How does a small protein hold on to the side of a β-sheet, where greasy and aromatic side chains lie next to charged ones? It has to cover the first kind without burying the second unpartnered. That is the problem posed by this site on the large ribosomal subunit protein bL21c from Pavlovaceae. Every structure and every effect on binding described here comes from computation, and none has been measured.

The target's sequence is: MNYAIVEACGKQYWFEPGFFYEVDRLVGTEPGDKISFNKILLVREGETSKLGKPCLKDITVNATVMRHSLDKKVVVFKMRPKKRSRFKTGFRRKITRIHIDSIT

The 75-residue starting minibinder is: GGKELILDFWVPAKGSSPEEIKRNAQIVAEDMLRVYFVLRGELTEKKVKELVRKAVIRVLKKYPKRARVRVIIRL

Backbone model:
């Protein structure tokens, strides 16, 4: 297994090269943009791992922005059925879909 | 009180062995605990390995390249 755990926007993400991931909206980016994550907390290369102190130097995770969208996962808050009109259903989180190109 | 940490994530599922998927889940869970606790000085490496060794691991969904797993850790 080859992957990195990165910190972005106050969250930790687990990224494996060659896969797509949805992250919190990356403001100021557009589809096709090449981006880099520089706050690398851990890298695993097969049986070997490196833990940061707190971040690893000289390691970058490279990605390509695919699109911006809204997450379909909406947690419907429990309301009594006769009072549920107080909450809008379909509330959606802003996300960005990215492709992880490489860990260098 | 007793607390449970529930980790839901994807692991590589190349090859179809349930034991390989569980081993991959253990490796990833240990790395997650290292980032969450060892990096912050809150747990030792030894304790992390013990916690994951005792964890309940469930395969929630399996696809050709990846499996969705749940690792339940009692802190």
């Amino acid at each position: 297994m080859n992957y990195a755990i990165v910190e972005a926007c106050g969250k930790q993400y687990w990224f494996e090269p060659g896969f797509f991931y949805e992250v919190d909206r990356l403001v100021g980016t557009e589809p096709g943009d090449k981006i880099s994550f520089n706050k690398i907390l851990l890298v695993r290369e097969g049986e070997t791992s490196k833990l940061g102190k707190p971040c690893l130097k000289d390691i970058t995770v490279n990605a390509t922005v695919m699109r911006h969208s809204l997450d379909k996962k909406v947690v419907v808050f429990k309301m009594r059925p006769k009072k549920r009109s107080r909450f809008k259903t379909g509330f959606r989180r802003k996300i960005t879909r990215i492709h992880i190109d490489s860990i260098t | 009180g007793g607390k449970e940490l529930i980790l839901d994530f994807w692991v590589p599922a190349k090859g179809s062995s349930p034991e390989e998927i569980k081993r991959n889940a253990q490796i990833v869970a240990e790395d997650m605990l290292r980032v969450y606790f060892v990096l912050r000085g809150e747990l030792t490496e030894k304790k992390v390995k013990e916690l994951v060794r005792k964890a309940v691991i469930r395969v929630l969904k399996k696809y050709p390249k990846r499996a969705r797993v749940r690792v339940i850790i009692r802190l």

The binder's first helix lies across the target's Tyr3, Ile5, Trp14, Leu41, Leu42 and Leu51, all on strands, with the target's Met1 and Arg44 also in reach. Each round mutates the incumbent, meaning the best design so far, and is judged against it.

What happens when the binder's first helix takes I27V and V28G? Predicted affinity is higher, and this design becomes the incumbent. Val27 keeps the contacts that isoleucine made with the target's Met1 and Arg44. Gly28 only grazes the target's Met1, Tyr3 and Trp14, which valine rested against, and the binder's Arg34 gains a hydrogen bond to the target's Ser49. Smaller side chains may let the helix settle more comfortably, though the credit cannot be divided between them.

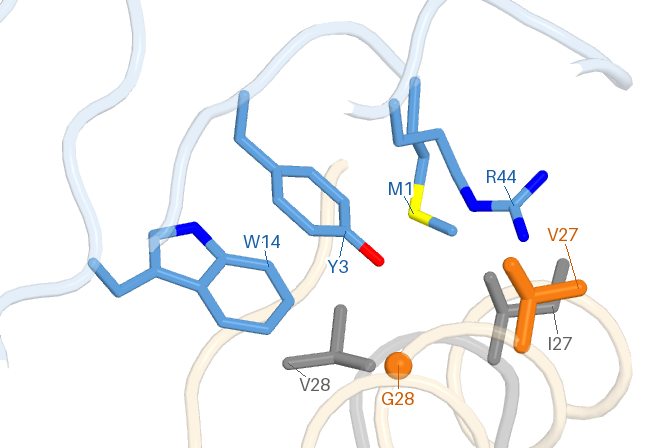
I27V and V28G near the target's Met1, Tyr3, Trp14 and Arg44, with old side chains in gray, new ones in orange and target residues in blue. These views use one predicted model apiece and draw its polar contacts as dashes; only those that persist from model to model count as bonds in the text.

How do N24L and L39I, on the same helix, fare? The variant is expected to be a much weaker binder, and it cannot be placed on the target with confidence. In the incumbent, Asn24 lies against the target's Met1, and Leu39 against its Leu51, Gly52 and Pro54. Losing a polar amide or adding a branch next to the helix backbone could each be responsible.

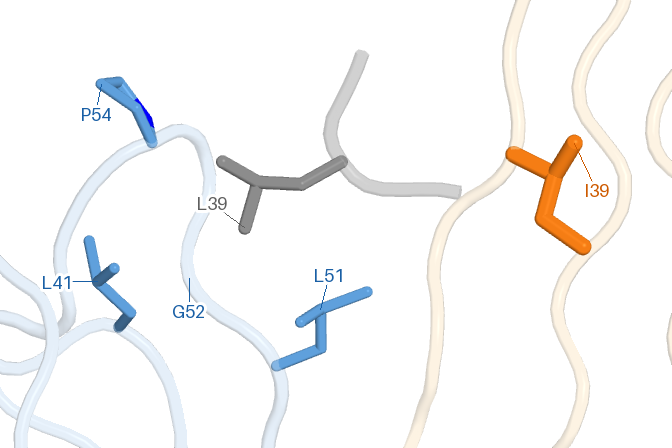
L39I overlaid on the earlier pose, beside the target's Leu41, Leu51, Gly52 and Pro54.

What about W10Y in the binder's first strand, with G28W in the helix? The pair is predicted to be deleterious. Trp10 brushes the target's Trp14, whereas Tyr10 makes no lasting contact. Trp28 does lean on the target's Tyr3 and Trp14, so added contact is no guarantee of improvement. Together with the first round, this suggests that position 28 prefers to be small, although it never changes alone.

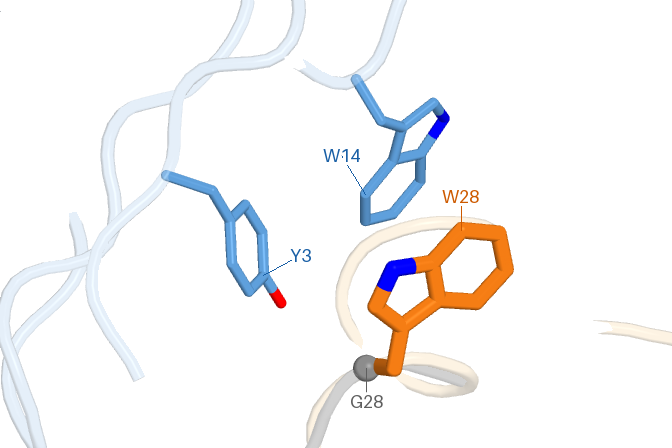
G28W with the target's Tyr3 and Trp14.

Where does the design stand with F9Q and N24S? Predicted affinity is far lower, and no reliable binding arrangement emerges. The binder's Phe9, on the first strand, has been lightly touching the target's Trp14, and Asn24 has been meeting Met1. Glutamine gives up an aromatic ring and serine shortens the reach of position 24, and either might unsettle this part of the interface.

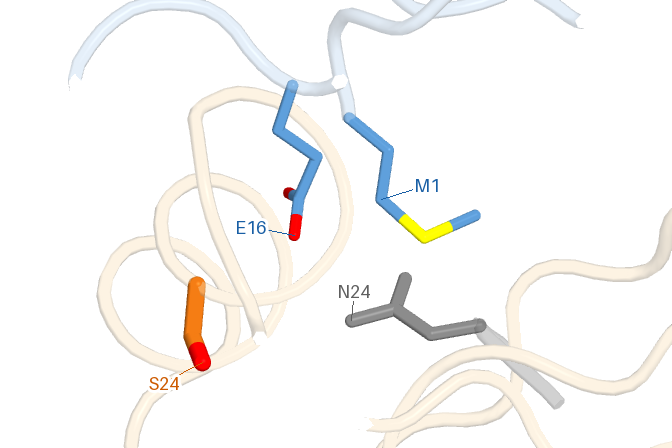
N24S superimposed on the earlier pose, with the target's Met1 and Glu16.

What follows from W10R in the first strand and S16L in a loop? This is expected to be a stronger binder, and both mutations are carried forward. Arg10 skims the target's Trp14 much as tryptophan did, and position 16 stays clear of the target. Elsewhere, the binder's Val11 comes to rest on Met1, while Arg34 lets go of the target's Leu42 and Ser49, and Leu39 of its Leu51. The contacts at the mutated positions do not explain the gain.

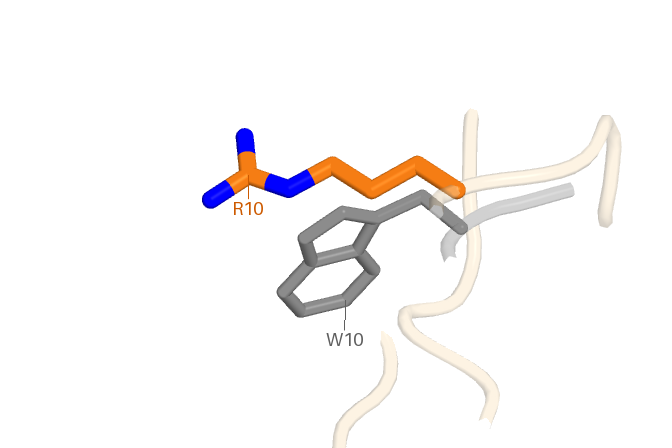
W10R, with no target residue near enough to be drawn.

How does the binder respond to F9W and L39F? The effect is predicted to be strongly deleterious, leaving its position on the target uncertain. In the incumbent, Phe9 now sits firmly against the target's Trp14, while Leu39 only just reaches Gln12, Leu41 and Pro54. Both replacements are bulkier, and one or both may not fit the available space.

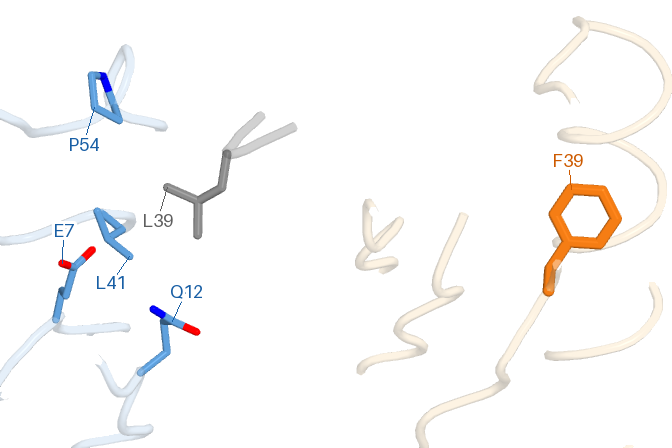
L39F placed on the earlier pose, among the target's Glu7, Gln12, Leu41 and Pro54.

What is the effect of R34Y in the helix and R66A in the third strand? Predicted affinity falls steeply. The binder's Arg34 touches the target's Leu51 but sits near the like charge of Arg44, and Arg66 forms a salt bridge with the target's Glu16 while lying against Phe19. Neither Tyr34 nor Ala66 holds a contact with the target. Any relief from repulsion is apparently outweighed by what is lost.

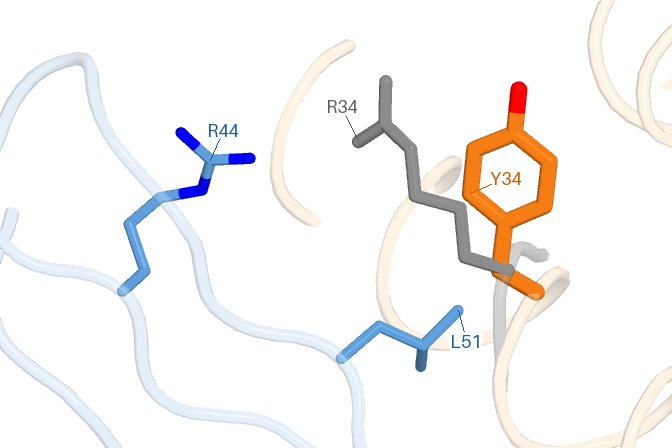
R34Y alongside the target's Arg44 and Leu51.

How do N24D and R66K compare with the incumbent? They are expected to make a far weaker binder, and the pose shifts. Asp24 still meets the target's Met1, but Lys66 keeps neither Glu16 nor Phe19. The binder's Phe9 leaves Trp14, and Val11 and Pro12 leave Met1. New contacts from Val38 to the target's Pro54, Leu39 to Leu41, and Arg58 to the backbone of Trp14 do not compensate. Arginine's flat, hydrogen-bonding guanidinium may matter beyond its charge, though the new negative charge at position 24 could also be to blame.

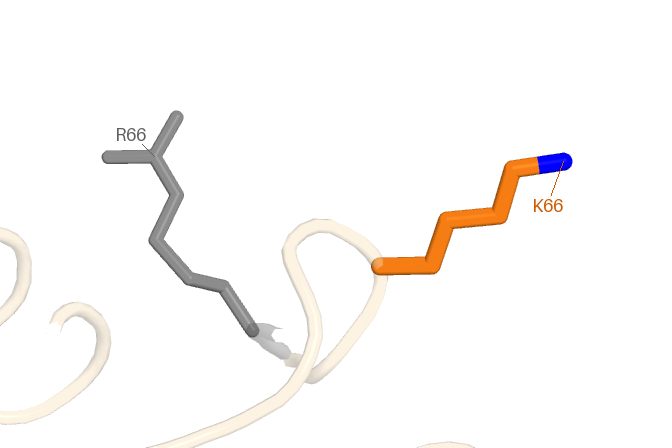
R66K with the old binder laid onto the new pose, where no target residue is close enough to show.

What comes of V35M and L39N in the helix? The combination is predicted to be highly deleterious. Val35 nestles among the target's Ile5, Leu41 and Leu42, and Met35 trades Leu42 for Leu51. Asn39 replaces leucine's glancing contacts by touching Leu51 and hydrogen bonding to the backbone of Gly52, but the binder's Asp31 no longer lies snugly against Tyr3. A longer side chain at 35 may prop the helix out of place.

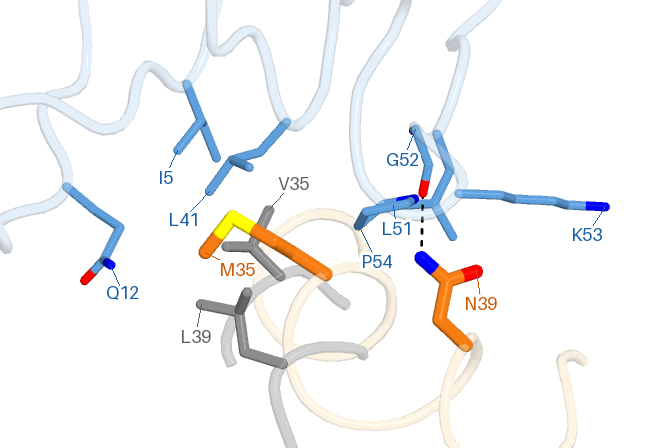
V35M and L39N with the target's Ile5, Gln12, Leu41, Leu51, Gly52, Lys53 and Pro54.

And if the mutations are F9I and V35L? Predicted affinity is much lower. Ile9 preserves the contact with the target's Trp14. Leu35, like methionine, holds Ile5 and Leu41 but exchanges Leu42 for Leu51, and the binder's Arg34 loses its own contact with Leu51. The repeated pattern suggests that compact valine suits this hydrophobic patch, although the missing ring at position 9 may contribute.

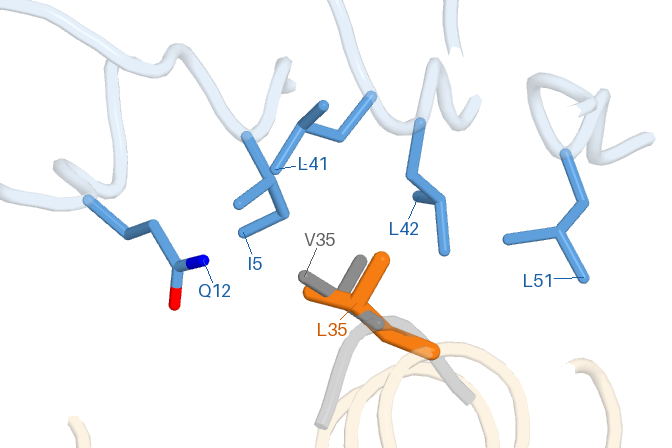
V35L amid the target's Ile5, Gln12, Leu41, Leu42 and Leu51.

What do V11T in the first strand and L43Y in a loop bring? They are predicted to be neutral, so the incumbent stays. Thr11 has a looser hold than valine on the target's Met1, while Tyr43 lies more fully against Leu51 than leucine did. The binder's Val38 also picks up Pro54, and Leu39 closes on Leu41. The gains and the loss may cancel, or these peripheral contacts may count for little.

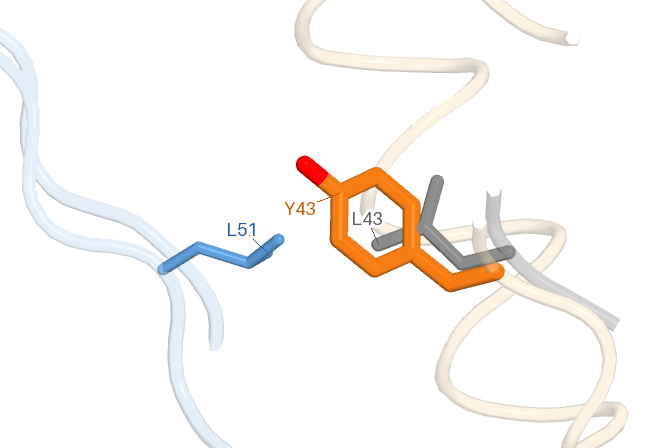
L43Y next to the target's Leu51.

How does the helix take N24F with D31L? The result is expected to be a much weaker binder, with no dependable placement. Besides altering the contact of Asn24 with the target's Met1, the pair removes Asp31, which hydrogen bonds to the target's Tyr3, touches Tyr3 and Leu42, and forms a salt bridge with Arg44. Leucine is similar in shape but can make neither polar interaction, a plausible source of the loss.

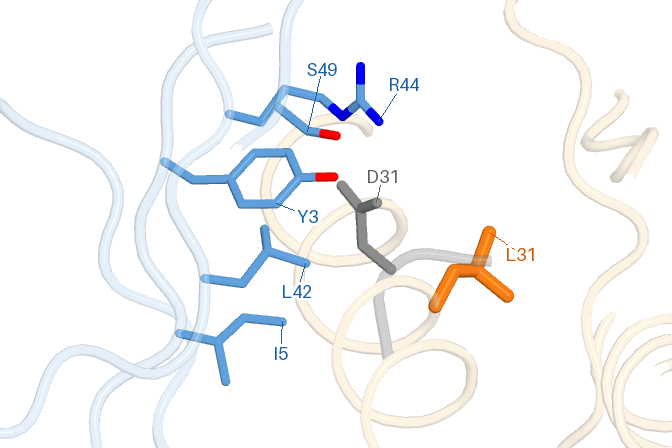
D31L set onto the earlier pose, near the target's Tyr3, Ile5, Leu42, Arg44 and Ser49.

What about M32Q and V38A, also in the helix? They are predicted to be beneficial, and the design becomes the new incumbent. Gln32 lies against the target's Trp14 as methionine did, and Ala38 retains valine's contact with Leu51. Since the partners are unchanged, the contacts leave the gain unexplained. Alanine does favor helices more than valine, and glutamine tolerates partial exposure to water, so either could help.

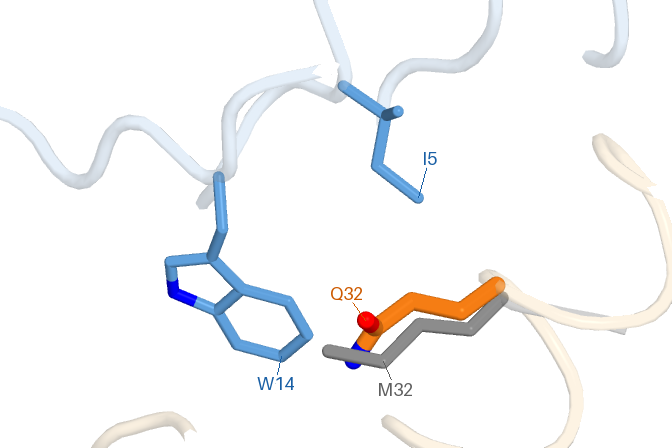
M32Q beside the target's Ile5 and Trp14.

Where do N24Q and Q32K lead? Predicted affinity drops sharply, and the complex cannot be modelled with any certainty. Glutamine lengthens the amide side chain that meets the target's Met1, and lysine puts a positive charge where Gln32 touches Trp14. That charge may be costly near a hydrophobic patch, but every earlier variant altered at position 24 also does badly in the predictions.

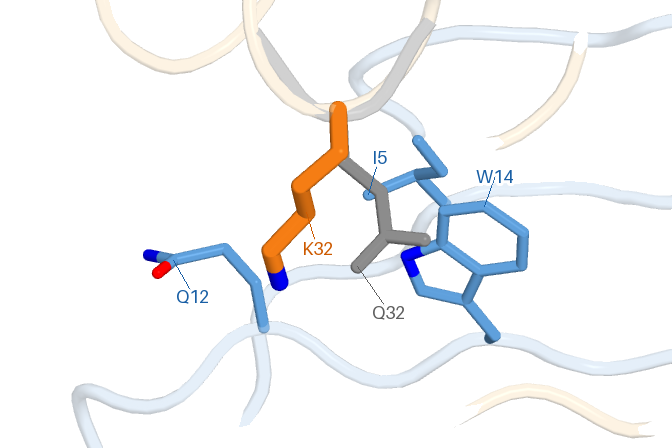
Q32K with the target's Ile5, Gln12 and Trp14.

What is the outcome of D31F and L39G? This variant is expected to be a far weaker binder, and its docking is unresolved. Phenylalanine cannot reproduce the hydrogen bond and salt bridge from Asp31 to the target's Tyr3 and Arg44. Glycine removes the light contacts of Leu39 with Gln12, Leu41 and Pro54 and may loosen the helix. As with D31L, leaving the target's polar groups unpartnered is a likely cost.

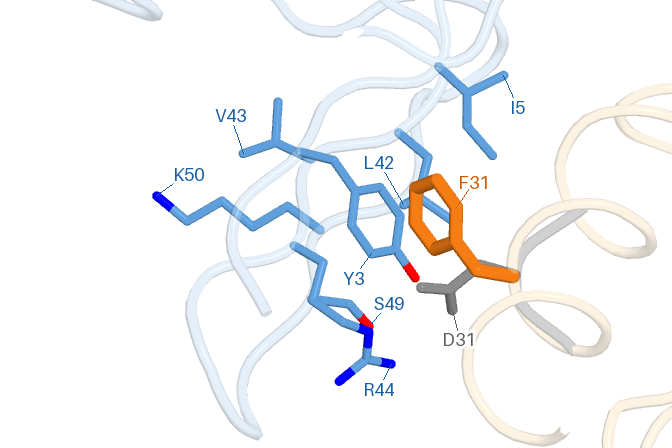
D31F mapped onto the earlier pose, with the target's Tyr3, Ile5, Leu42, Val43, Arg44, Ser49 and Lys50.

How do F9L and N24L perform together? They are predicted to be severely deleterious, and no trustworthy pose is found. Leucines replace the ring that meets the target's Trp14 and the amide that meets its Met1. Hydrophobic character alone seems insufficient at one or both positions.

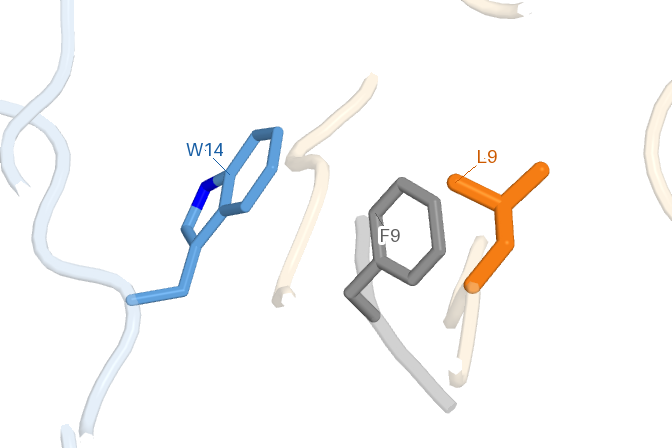
F9L overlaid on the earlier pose, next to the target's Trp14.

Which design is best overall? It is the incumbent carrying W10R, S16L, I27V, V28G, M32Q and V38A. Its predicted affinity is far higher than that of the start, and its interface is modelled with confidence.

Its sequence is: GGKELILDFRVPAKGLSPEEIKRNAQVGAEDQLRVYFALRGELTEKKVKELVRKAVIRVLKKYPKRARVRVIIRL

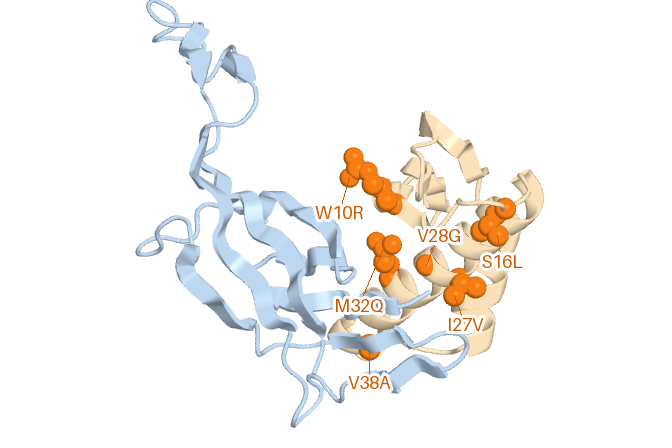
The whole final complex, with the target in pale blue, the binder in pale orange and side chains that differ from the start as orange spheres.

What, then, does this target want from a binder? The predictions favor a helix with aspartate at 31, pairing with the target's Tyr3 and Arg44, and compact valine at 35, fitting among Ile5, Leu41 and Leu42. Around these they favor small residues at 27, 28 and 38, and neutral glutamine at 32 against Trp14. The binder's Phe9 also meets Trp14, while Val11, Pro12, Asn24 and Val27 surround the target's Met1. Arginine at 66 bridges to the target's Glu16, rests on Phe19 and, in the final model, hydrogen bonds to Tyr21.

The predictions argue against hydrophobic replacements for Asp31, larger side chains at 28 or 35, and alanine or lysine at 66. Every variant that replaces the binder's Phe9, Asn24 or Leu39 also has much lower predicted affinity. Because the mutations always come in pairs, these preferences are inferences, and no single residue's share is established.